Scientist: The surface this binder covers is a patch of helices and loops on a bacterial 4Fe-4S dicluster domain-containing protein. The target sequence is: MKHIIVKPESCTGCRLCQLTCSAQNFRLNTHKSARVGIVPRFPEGYFEVHLCNQCGVCQSACLVEAILVDANGAYVIDDSKCIDCGACVDSCPQKAIFRSPASPHPYMCNLCGACVPNCAAQALSWEEER

The binder is an antibody Fv, numbered sequentially along each chain, and it starts as: VH: QVQLQQSGAELVRPGTSVKISCKASGYTNDYYLIGWVKQRPGHGLEWIGDIYIDNGKTNYNEKFKGKATLTADTSSSTAYMQLSSLTSEDSAVYFCATRRSRGDYWGQGTTLTVSS VL: DIQMTQSSSSFSVSLGDRTTITCKASEDIYNVLAWFQQKPGNAPRLLISGASRLQTGVPSRFSGSGSGKDYTLSITSLQTEDVATYYCQQHFGGRWTFGGGTKLEIK

A model of the two together, with the target as the first chain:
């Protein structure tokens, strides 16, 4: 099972990862529907990168067992079961479960990897096998 | 507006069974989970178990396995809790409840009195 | 199962004062924590979900905080209608447990 590794000290805040993610997953030209969060921290001048690390806390928080693991190892929400209660959003240790008008339910990284080659600062990369 | 309507109060003898109903109205396709909670006078709230209305899957508190049986009728949006082998310890108010995206809904409670 | 402990069974508090009610989980529940208010003869009313998310229609004098195992409900500027029993509840892993309740009374 491969993870996307975050090196937040490398992030420049360009948000190309968010634009790529929204285009890939929702066919939207906006950073606001992305499955990754970029949060500027002022006055310190750095960026937090909020990305699912597949820890599974959201699955344990779900009242209705709507969160499944797909073939890639990504945690995904089954919209036919989700009641949009927000428990998974509130419980995520990475703050990496998002809401937007692009989806009737919360969502998180699906491990599509589209963001990785588009991060020029190399703040996002695939974990190597160990 | 979602409402949970429970069946009325029950006065029963020890050793018998009782079945309490919880009918959801206002939504039939948007909720999946009805939980059941016991409250004795002067005591706290105790989760009994829950049931998914759409497929009948149940989760039980181990303390209530063998005591409570949860069932559902999807077509009527009604959940049921059967309590068996009743004793005075089962005398309580029983609530059904569900969570929705815009808050929780609770039934009005069903008072069960087990009296010899 | 995850046990929820409310350390105080009751408080007597003056109108207009601030009070806090605490709840401790036996293990990390990742903010999967709700606060309920119950008045005699009524079903519980959800006040706060996700440890800190205030529910619609609940006065802003109510707030929730905490993380890990330790959670707090705060009531500022206490009103007469706030006299009730307050329960915390967790559902991490799909199993609900409630604290023992804290009864709030006016001096």
């Amino acid at each position: 099972m491969k993870h996307i590794i975050v090196k937040p000290e490398s992030c420049t805040g360009c948000r190309l990862c968010q634009l790529t993610c929204s285009a890939q997953n929702f066919r939207l030209n906006t950073h606001k529907s992305a499955r990754v969060g970029i949060v500027p921290r002022f006055p310190e001048g750095y960026f937090e990168v909020h990305l699912c690390n597949q820890c599974g806390v959201c699955q344990s928080a779900c009242l209705v067992e709507a969160i499944l693991v797909d073939a890639n190892g990504a945690y995904v929400i089954d919209d036919s079961k989700c009641i949009d209660c927000g428990a998974c959003v509130d419980s995520c240790p990475q703050k990496a479960i998002f809401r937007s008008p692009a989806s009737p339910h919360p969502y998180m990284c699906n491990l599509c990897g589209a963001c990785v080659p588009n991060c020029a600062a190399q703040a996002l990369s695939w974990e190597e096998e160990r | 507006q979602v409402q949970l309507q429970q069946s009325g109060a029950e006065l029963v003898r020890p050793g018998t069974s009782v079945k309490i109903s919880c009918k959801a109205s206002g939504y039939t396709n948007d909720y999946y989970l009805i939980g059941w909670v016991k409250q004795r006078p002067g005591h706290g709230l105790e989760w009994i178990g829950d049931i998914y209305i759409d497929n009948g899957k149940t989760n039980y508190n181990e303390k209530f396995k063998g005591k409570a049986t949860l069932t559902a009728d999807t077509s009527s949006s009604t959940a049921y809790m059967q309590l068996s082998s009743l004793t005075s310890e089962d005398s309580a108010v029983y609530f059904c409840a569900t969570r929705r995206s815009r808050g929780d809904y609770w039934g009005q409670g069903t008072t069960l009195t087990v009296s010899s | 199962d995850i046990q929820m402990t409310q350390s105080s069974s009751s408080f007597s508090v003056s109108l207009g004062d601030r009070t806090t009610i605490t709840c401790k989980a036996s293990e990390d529940i990742y903010n999967v924590l709700a606060w309920f208010q119950q008045k005699p003869g009524n079903a519980p009313r959800l006040l706060i979900s996700g440890a800190s998310r205030l529910q619609t229609g609940v006065p802003s004098r109510f707030s929730g905080s905490g993380s890990g195992k330790d959670y707090t409900l705060s009531i500022t500027s206490l009103q007469t209608e706030d006299v009730a029993t307050y329960y915390c509840q967790q559902h991490f892993g799909g199993r609900w447990t409630f604290g023992g309740g804290t009864k709030l009374e006016i001096k």

Colleague: All the structures and binding changes here come from a model's assessment of each variant's interface, so they are computed rather than measured. Each mutant is built on, and compared with, the best design so far, called the reference.

Scientist: What happens with light Y30->N, N31->S and F92->T?

Colleague: Predicted binding is reduced. Two aromatic rings in CDR-L1 and CDR-L3 give way to small polar groups, but neither this mutant nor the starting design has a reliable position on the target, so contacts cannot explain the result.

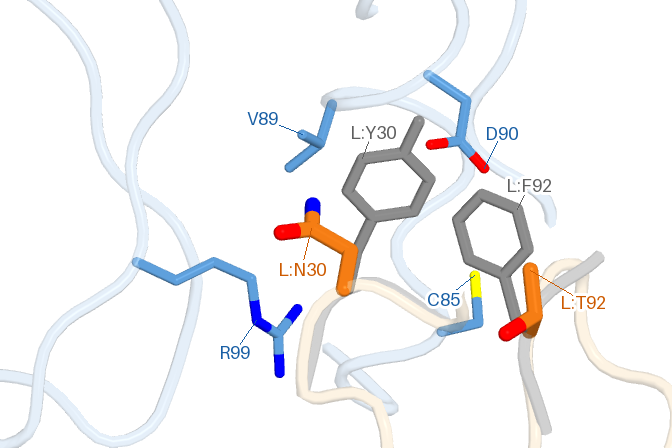
Light Y30->N and F92->T near target C85, V89, D90 and R99, with the old binder overlaid on the new pose, old side chains gray, new ones orange and target residues blue. Throughout, dashed lines are the polar contacts of just the one model drawn; some don't hold up in repeat predictions, and the text doesn't count them.

Scientist: And heavy L33->R, K57->R and S101->T?

Colleague: This mutant is predicted to bind worse. It alters all three heavy loops and puts a charge in place of a CDR-H1 leucine, and its placement remains uncertain.

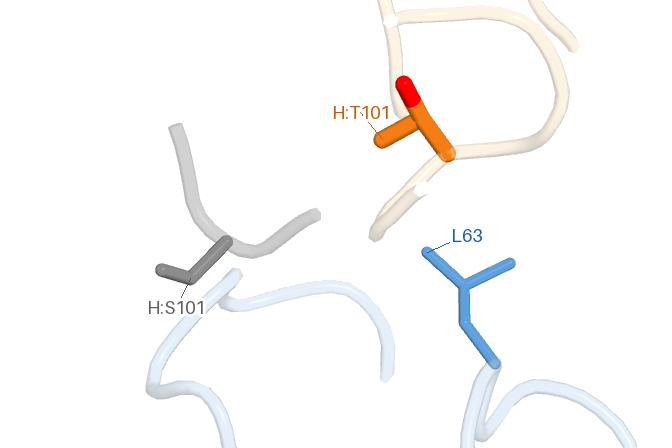
Heavy S101->T near target L63, with the old binder overlaid on the new pose.

Scientist: What about heavy S101->F with light F92->S and G94->D?

Colleague: That is a poorer predicted binder. CDR-H3 gains a ring while CDR-L3 loses one and gains an acid, with no dependable contacts to interpret.

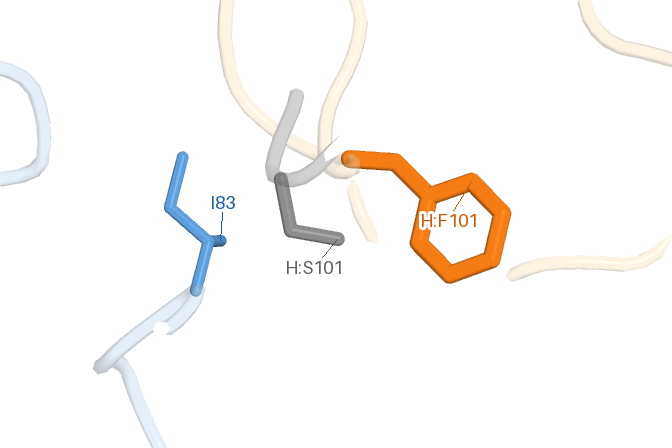
Heavy S101->F near target I83, with the old binder overlaid on the new pose.

Scientist: Heavy Y52->I with light F92->E?

Colleague: The pair is predicted to weaken binding. It removes aromatics from CDR-H2 and CDR-L3, and the model still cannot settle where the antibody sits.

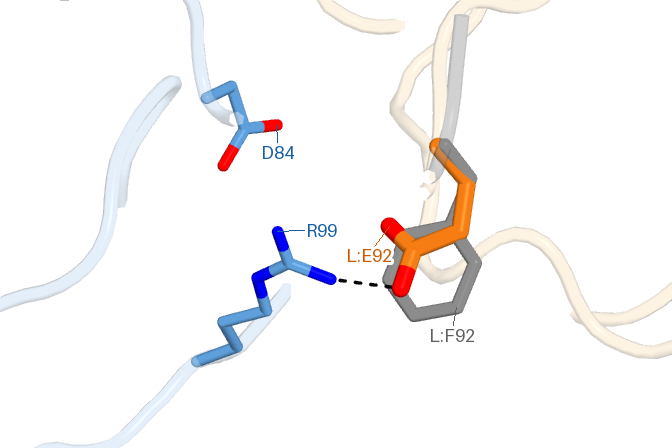
Light F92->E near target D84 and R99, with the old binder overlaid on the new pose.

Scientist: How do heavy L33->Q and light G50->E fare?

Colleague: Predicted binding falls, so the starting design remains the reference. CDR-H1 becomes more polar and CDR-L2 more acidic, but the complex is too uncertain to suggest a cause.

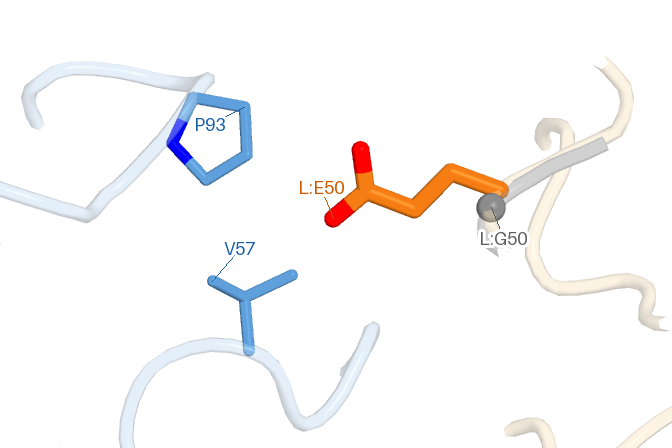
Light G50->E near target V57 and P93, with the old binder overlaid on the new pose.

Scientist: What about heavy Y31->L with light G93->N and G94->R?

Colleague: Predicted binding is greatly improved, and this becomes the reference. The antibody now has a well-defined position. In CDR-L3, light N93 hydrogen-bonds to target S60, including backbone to backbone. Light R94 lies against target L63 and E65, bonding to the backbone of the first and forming a salt bridge with the second. Replacing two flexible glycines may also steady the loop. Heavy L31 makes no lasting contact, which points toward the light substitutions, although none is tested alone.

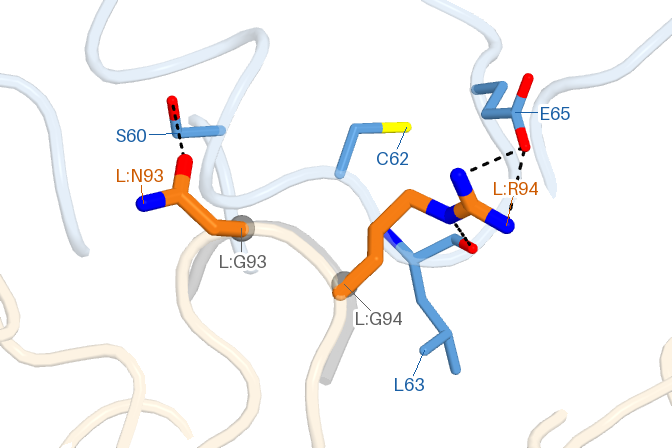
Light G94->R and G93->N with target S60, C62, L63 and E65.

Scientist: From there, what do heavy R100->F and light V32->K, H91->V and N93->T do?

Colleague: They are predicted to weaken binding sharply, and the defined placement is lost. In the reference, heavy R100 only grazes target I83, but light V32 rests on target A61, light H91 bonds to that alanine's backbone and touches target L63, and light N93 holds target S60. Valine cannot reproduce histidine's side-chain hydrogen bond, and lysine brings length and charge to a small nonpolar contact. Either could contribute.

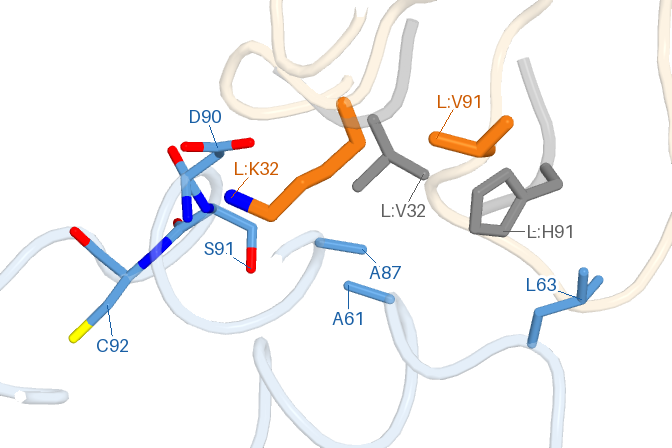
Light H91->V and V32->K overlaid on the earlier pose, with target A61, L63, A87, D90, S91 and C92.

Scientist: And heavy L33->K with light F92->L and R94->D?

Colleague: It is a far poorer predicted binder, with no reliable placement. Aspartate would face target E65 with a like charge where light R94 makes a salt bridge. Lysine would bring charge to heavy L33's hydrophobic contact with target V64, and light F92's ring no longer covers target S60. All three are plausible costs.

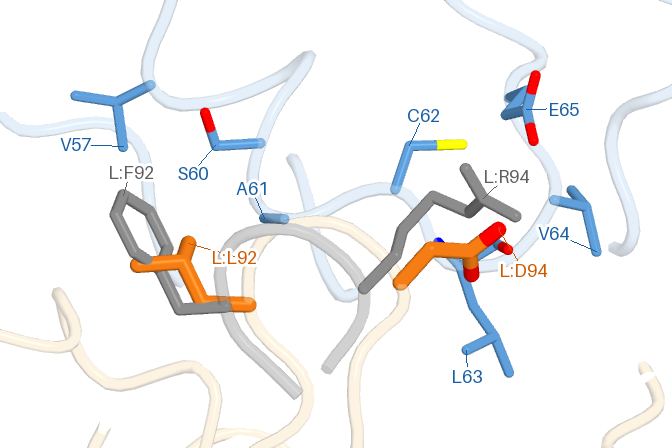
Light R94->D and F92->L overlaid on the earlier pose, with target V57, S60, L63 and E65 among the residues drawn.

Scientist: What of heavy K57->R and R99->H with light F92->E?

Colleague: Predicted binding is greatly reduced, and the position is again uncertain. In the reference, heavy K57 pairs with target E65, heavy R99 leans on target L63, and light F92 on target S60. Arginine keeps lysine's charge, so the shorter histidine or the acid replacing a ring seems the likelier cause.

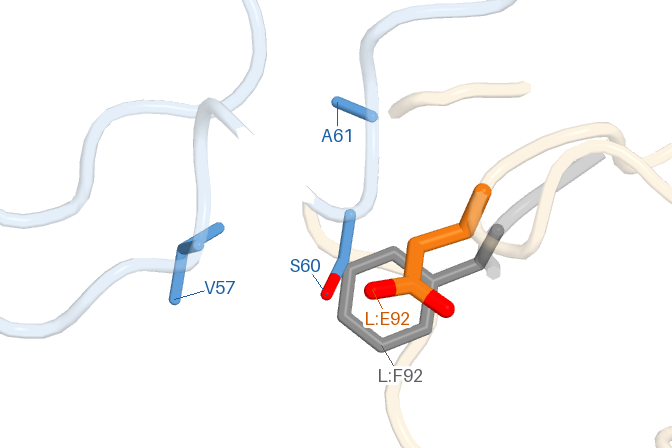
Light F92->E overlaid on the earlier pose, with target V57, S60 and A61.

Scientist: How about heavy D54->P and R100->Y?

Colleague: This mutant is predicted to bind better and becomes the reference. In CDR-H3, heavy Y100 packs against target I83, which arginine only brushes, and a ring plausibly suits that hydrophobic side chain. Heavy P54, like the aspartate, has no steady contact. Elsewhere, heavy Y52 meets target I83 and trades a hydrogen bond to the backbone of target V64 for one to that of K81, while heavy S101 gains a backbone bond with target D84. Light N31 loses its bond to target D90, and light V32 its contact with target A61.

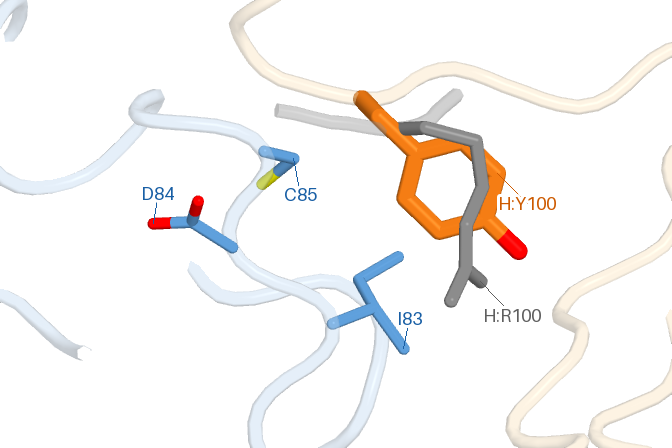
Heavy R100->Y near target I83, D84 and C85, with the old binder overlaid on the new pose.

Scientist: What follows from heavy Y27->N and L31->V with light R53->N?

Colleague: Predicted binding is reduced. Heavy Y27's hydrogen bond to the target I83 backbone disappears, as does heavy L31's faint contact with target S80 through I83. In CDR-L2, light N53 offers target D90 a hydrogen bond in place of a salt bridge. Heavy Y32 picks up target I83, but heavy Y52 and Y100 lose it. Shorter reach and the missing charge may both matter.

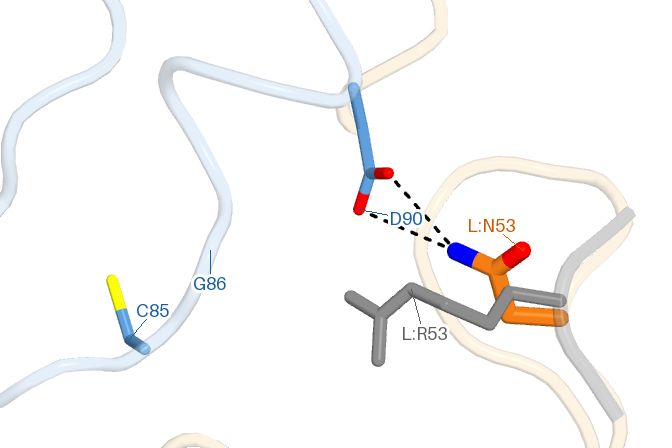
Light R53->N with target C85, G86 and D90.

Scientist: And heavy L33->I, Y52->D and S101->H with light R94->L?

Colleague: That is predicted to bind far worse. Heavy I33 only skims target L63 and V64, where leucine packs. Heavy D52 loses tyrosine's contacts with target V64, K81 and I83, and heavy H101 loses serine's hydrogen bonds to target D84. Light L94 still touches target L63 and E65 but cannot form the salt bridge. The grip appears to loosen in several places at once.

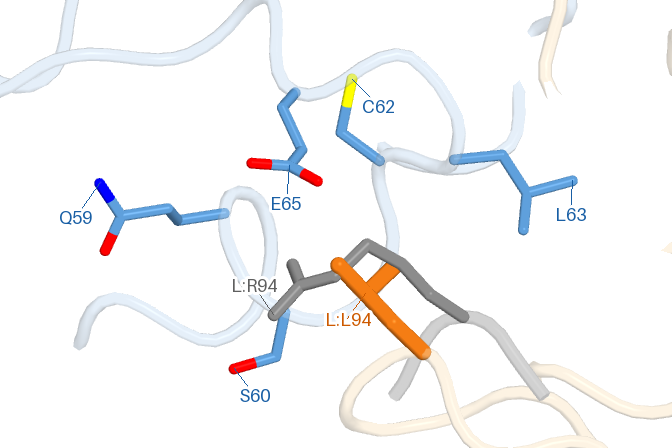
Light R94->L with target Q59, S60, C62, L63 and E65.

Scientist: What about heavy R99->Y, Y100->Q, S101->Q and D104->S, all in CDR-H3?

Colleague: Together they are predicted to strengthen binding, and all four enter the reference. Heavy Y99 settles against target L63, whereas arginine only grazes target I83 and C85. Heavy Q100 keeps the contact with target I83, so a ring is not essential there. Heavy Q101 pairs its backbone with those of target I83 and D84, giving up serine's other bonds to D84 and its packing on C85. Heavy S104, like the aspartate, makes no steady contact.

Nearby, heavy Y27 gains packing on target I83 as heavy Y52 loses it. Heavy R102 adds a backbone bond with target D84, despite approaching the like charge of target R99. The added backbone pairing and the ring on target L63 may explain the gain.

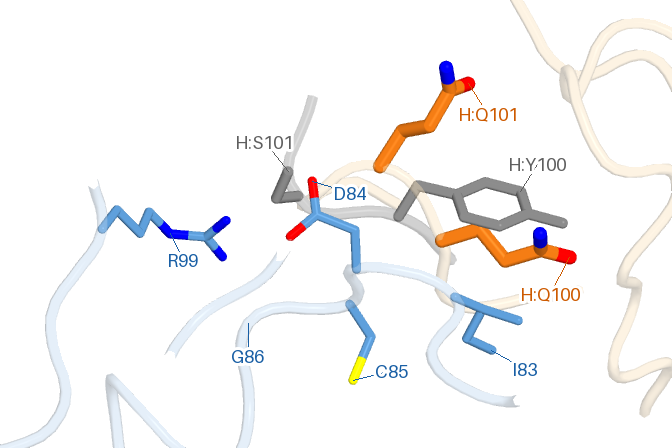
Heavy S101->Q and Y100->Q with target I83, D84, C85, G86 and R99.

Scientist: How do heavy L33->F and Y52->M with light N31->R compare?

Colleague: They give a poorer predicted binder. Heavy F33 still covers target L63 and V64, and light R31 skims target D90 much as asparagine does. Heavy M52 keeps target V64 but loses both the packing and the hydrogen bond at target K81, consistent with losing tyrosine's ring and hydroxyl. Heavy Y27 also lets go of target I83, and new light-chain contacts with target A61 apparently do not compensate.

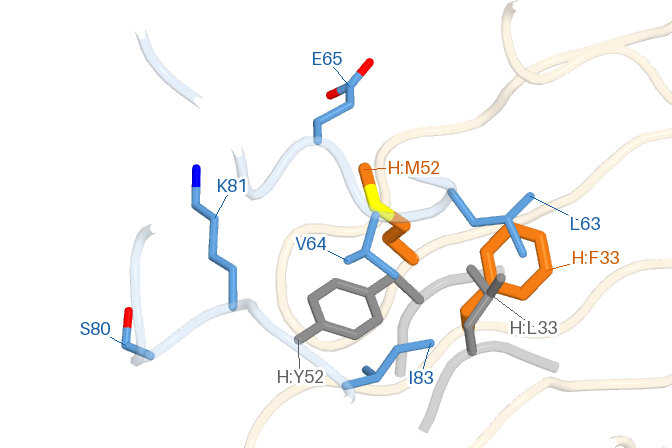
Heavy Y52->M and L33->F with target L63, V64, E65, S80, K81 and I83.

Scientist: And heavy L33->I, K57->I and Q100->Y with light N31->R?

Colleague: Predicted binding drops. Heavy I33 retains target L63 and V64, and light R31 stays marginal at target D90, but heavy I57 forfeits the salt bridge with target E65, a likely cost. Heavy Y100 only brushes target I83 here, so its earlier packing seems to depend on its neighbours. Heavy Y27 and L31 also lose target I83 and K81, respectively.

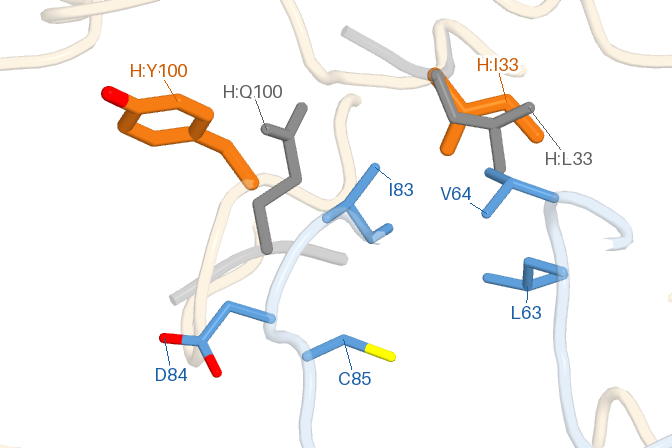
Heavy L33->I and Q100->Y with target L63, V64, I83, D84 and C85.

Scientist: What happens with heavy Y99->R and light N93->G and R94->H?

Colleague: The mutant is predicted to bind worse. Heavy R99 gives up tyrosine's packing on target L63 for faint contacts with target I83 and C85. Light G93 keeps the backbone bond to target S60, which needs no side chain. Light H94 touches and hydrogen-bonds to target L63 but, being shorter and mostly neutral, makes no salt bridge with target E65. The lost ring and charge pair are the likeliest causes.

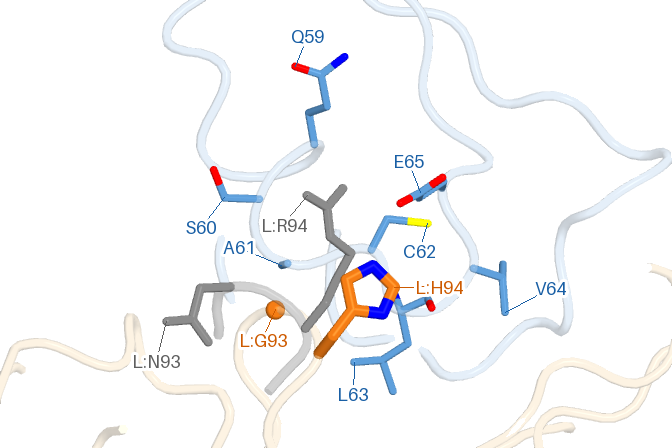
Light R94->H and N93->G with target Q59 through E65.

Scientist: What about heavy L33->I and Y52->S with light Y30->N?

Colleague: These are predicted to weaken binding greatly. Heavy S52 reaches neither target V64 nor K81, and heavy I33 hardly meets target L63 and V64. Light Y30 spans target V57, S91 and P93, whereas asparagine keeps only V57. Heavy Y27 and Q100 lose target I83 as well. Small polar groups probably cannot fill the space the two rings leave.

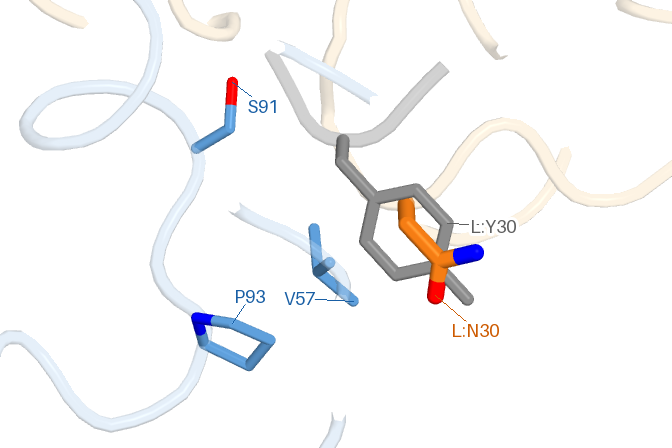
Light Y30->N with target V57, S91 and P93.

Scientist: Which design is best overall?

Colleague: The current reference, which has a confidently modelled interface and is predicted to bind far better than the start. It carries heavy Y31->L, D54->P, R99->Y, R100->Q, S101->Q and D104->S, with light G93->N and G94->R. Its sequence is: VH: QVQLQQSGAELVRPGTSVKISCKASGYTNDLYLIGWVKQRPGHGLEWIGDIYIPNGKTNYNEKFKGKATLTADTSSSTAYMQLSSLTSEDSAVYFCATYQQRGSYWGQGTTLTVSS VL: DIQMTQSSSSFSVSLGDRTTITCKASEDIYNVLAWFQQKPGNAPRLLISGASRLQTGVPSRFSGSGSGKDYTLSITSLQTEDVATYYCQQHFNRRWTFGGGTKLEIK

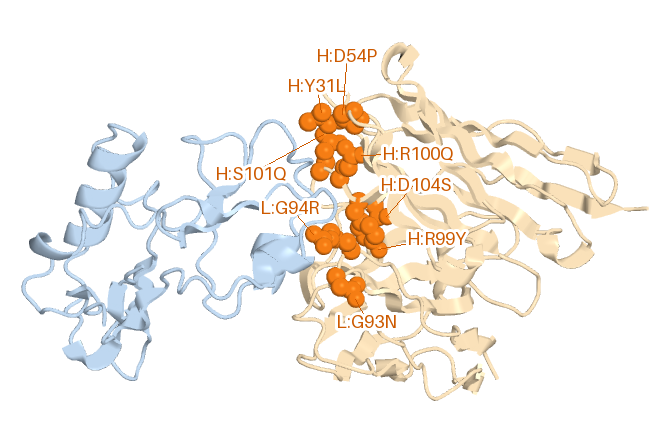
The whole final complex, with the target pale blue, the binder pale orange and side chains that differ from the start as orange spheres.

Scientist: So what does this target want from a binder?

Colleague: The predictions favor hydrophobic and aromatic cover for target L63 and V64, supplied by heavy L33, Y52 and Y99 with light H91. They favor rings at light Y30 and F92, which together cover target V57, S60, A61, S91 and P93. The acidic side chains of target E65 and D90 suit long, positive partners: light R94 and heavy K57 for the first, light R53 for the second.

Exposed target backbone offers the remaining holds. Tyrosines at heavy 27 and 52 bond to target I83 and K81, while the backbone of heavy Q101 and R102 pairs with target I83 and D84, and that of light N93 with target S60.

Because the substitutions come in groups, each position's role is an inference. With that caution, the predictions argue against charge at heavy 33, shrinking the contacting aromatics, and neutralizing or reversing the charges that face target E65 and D90.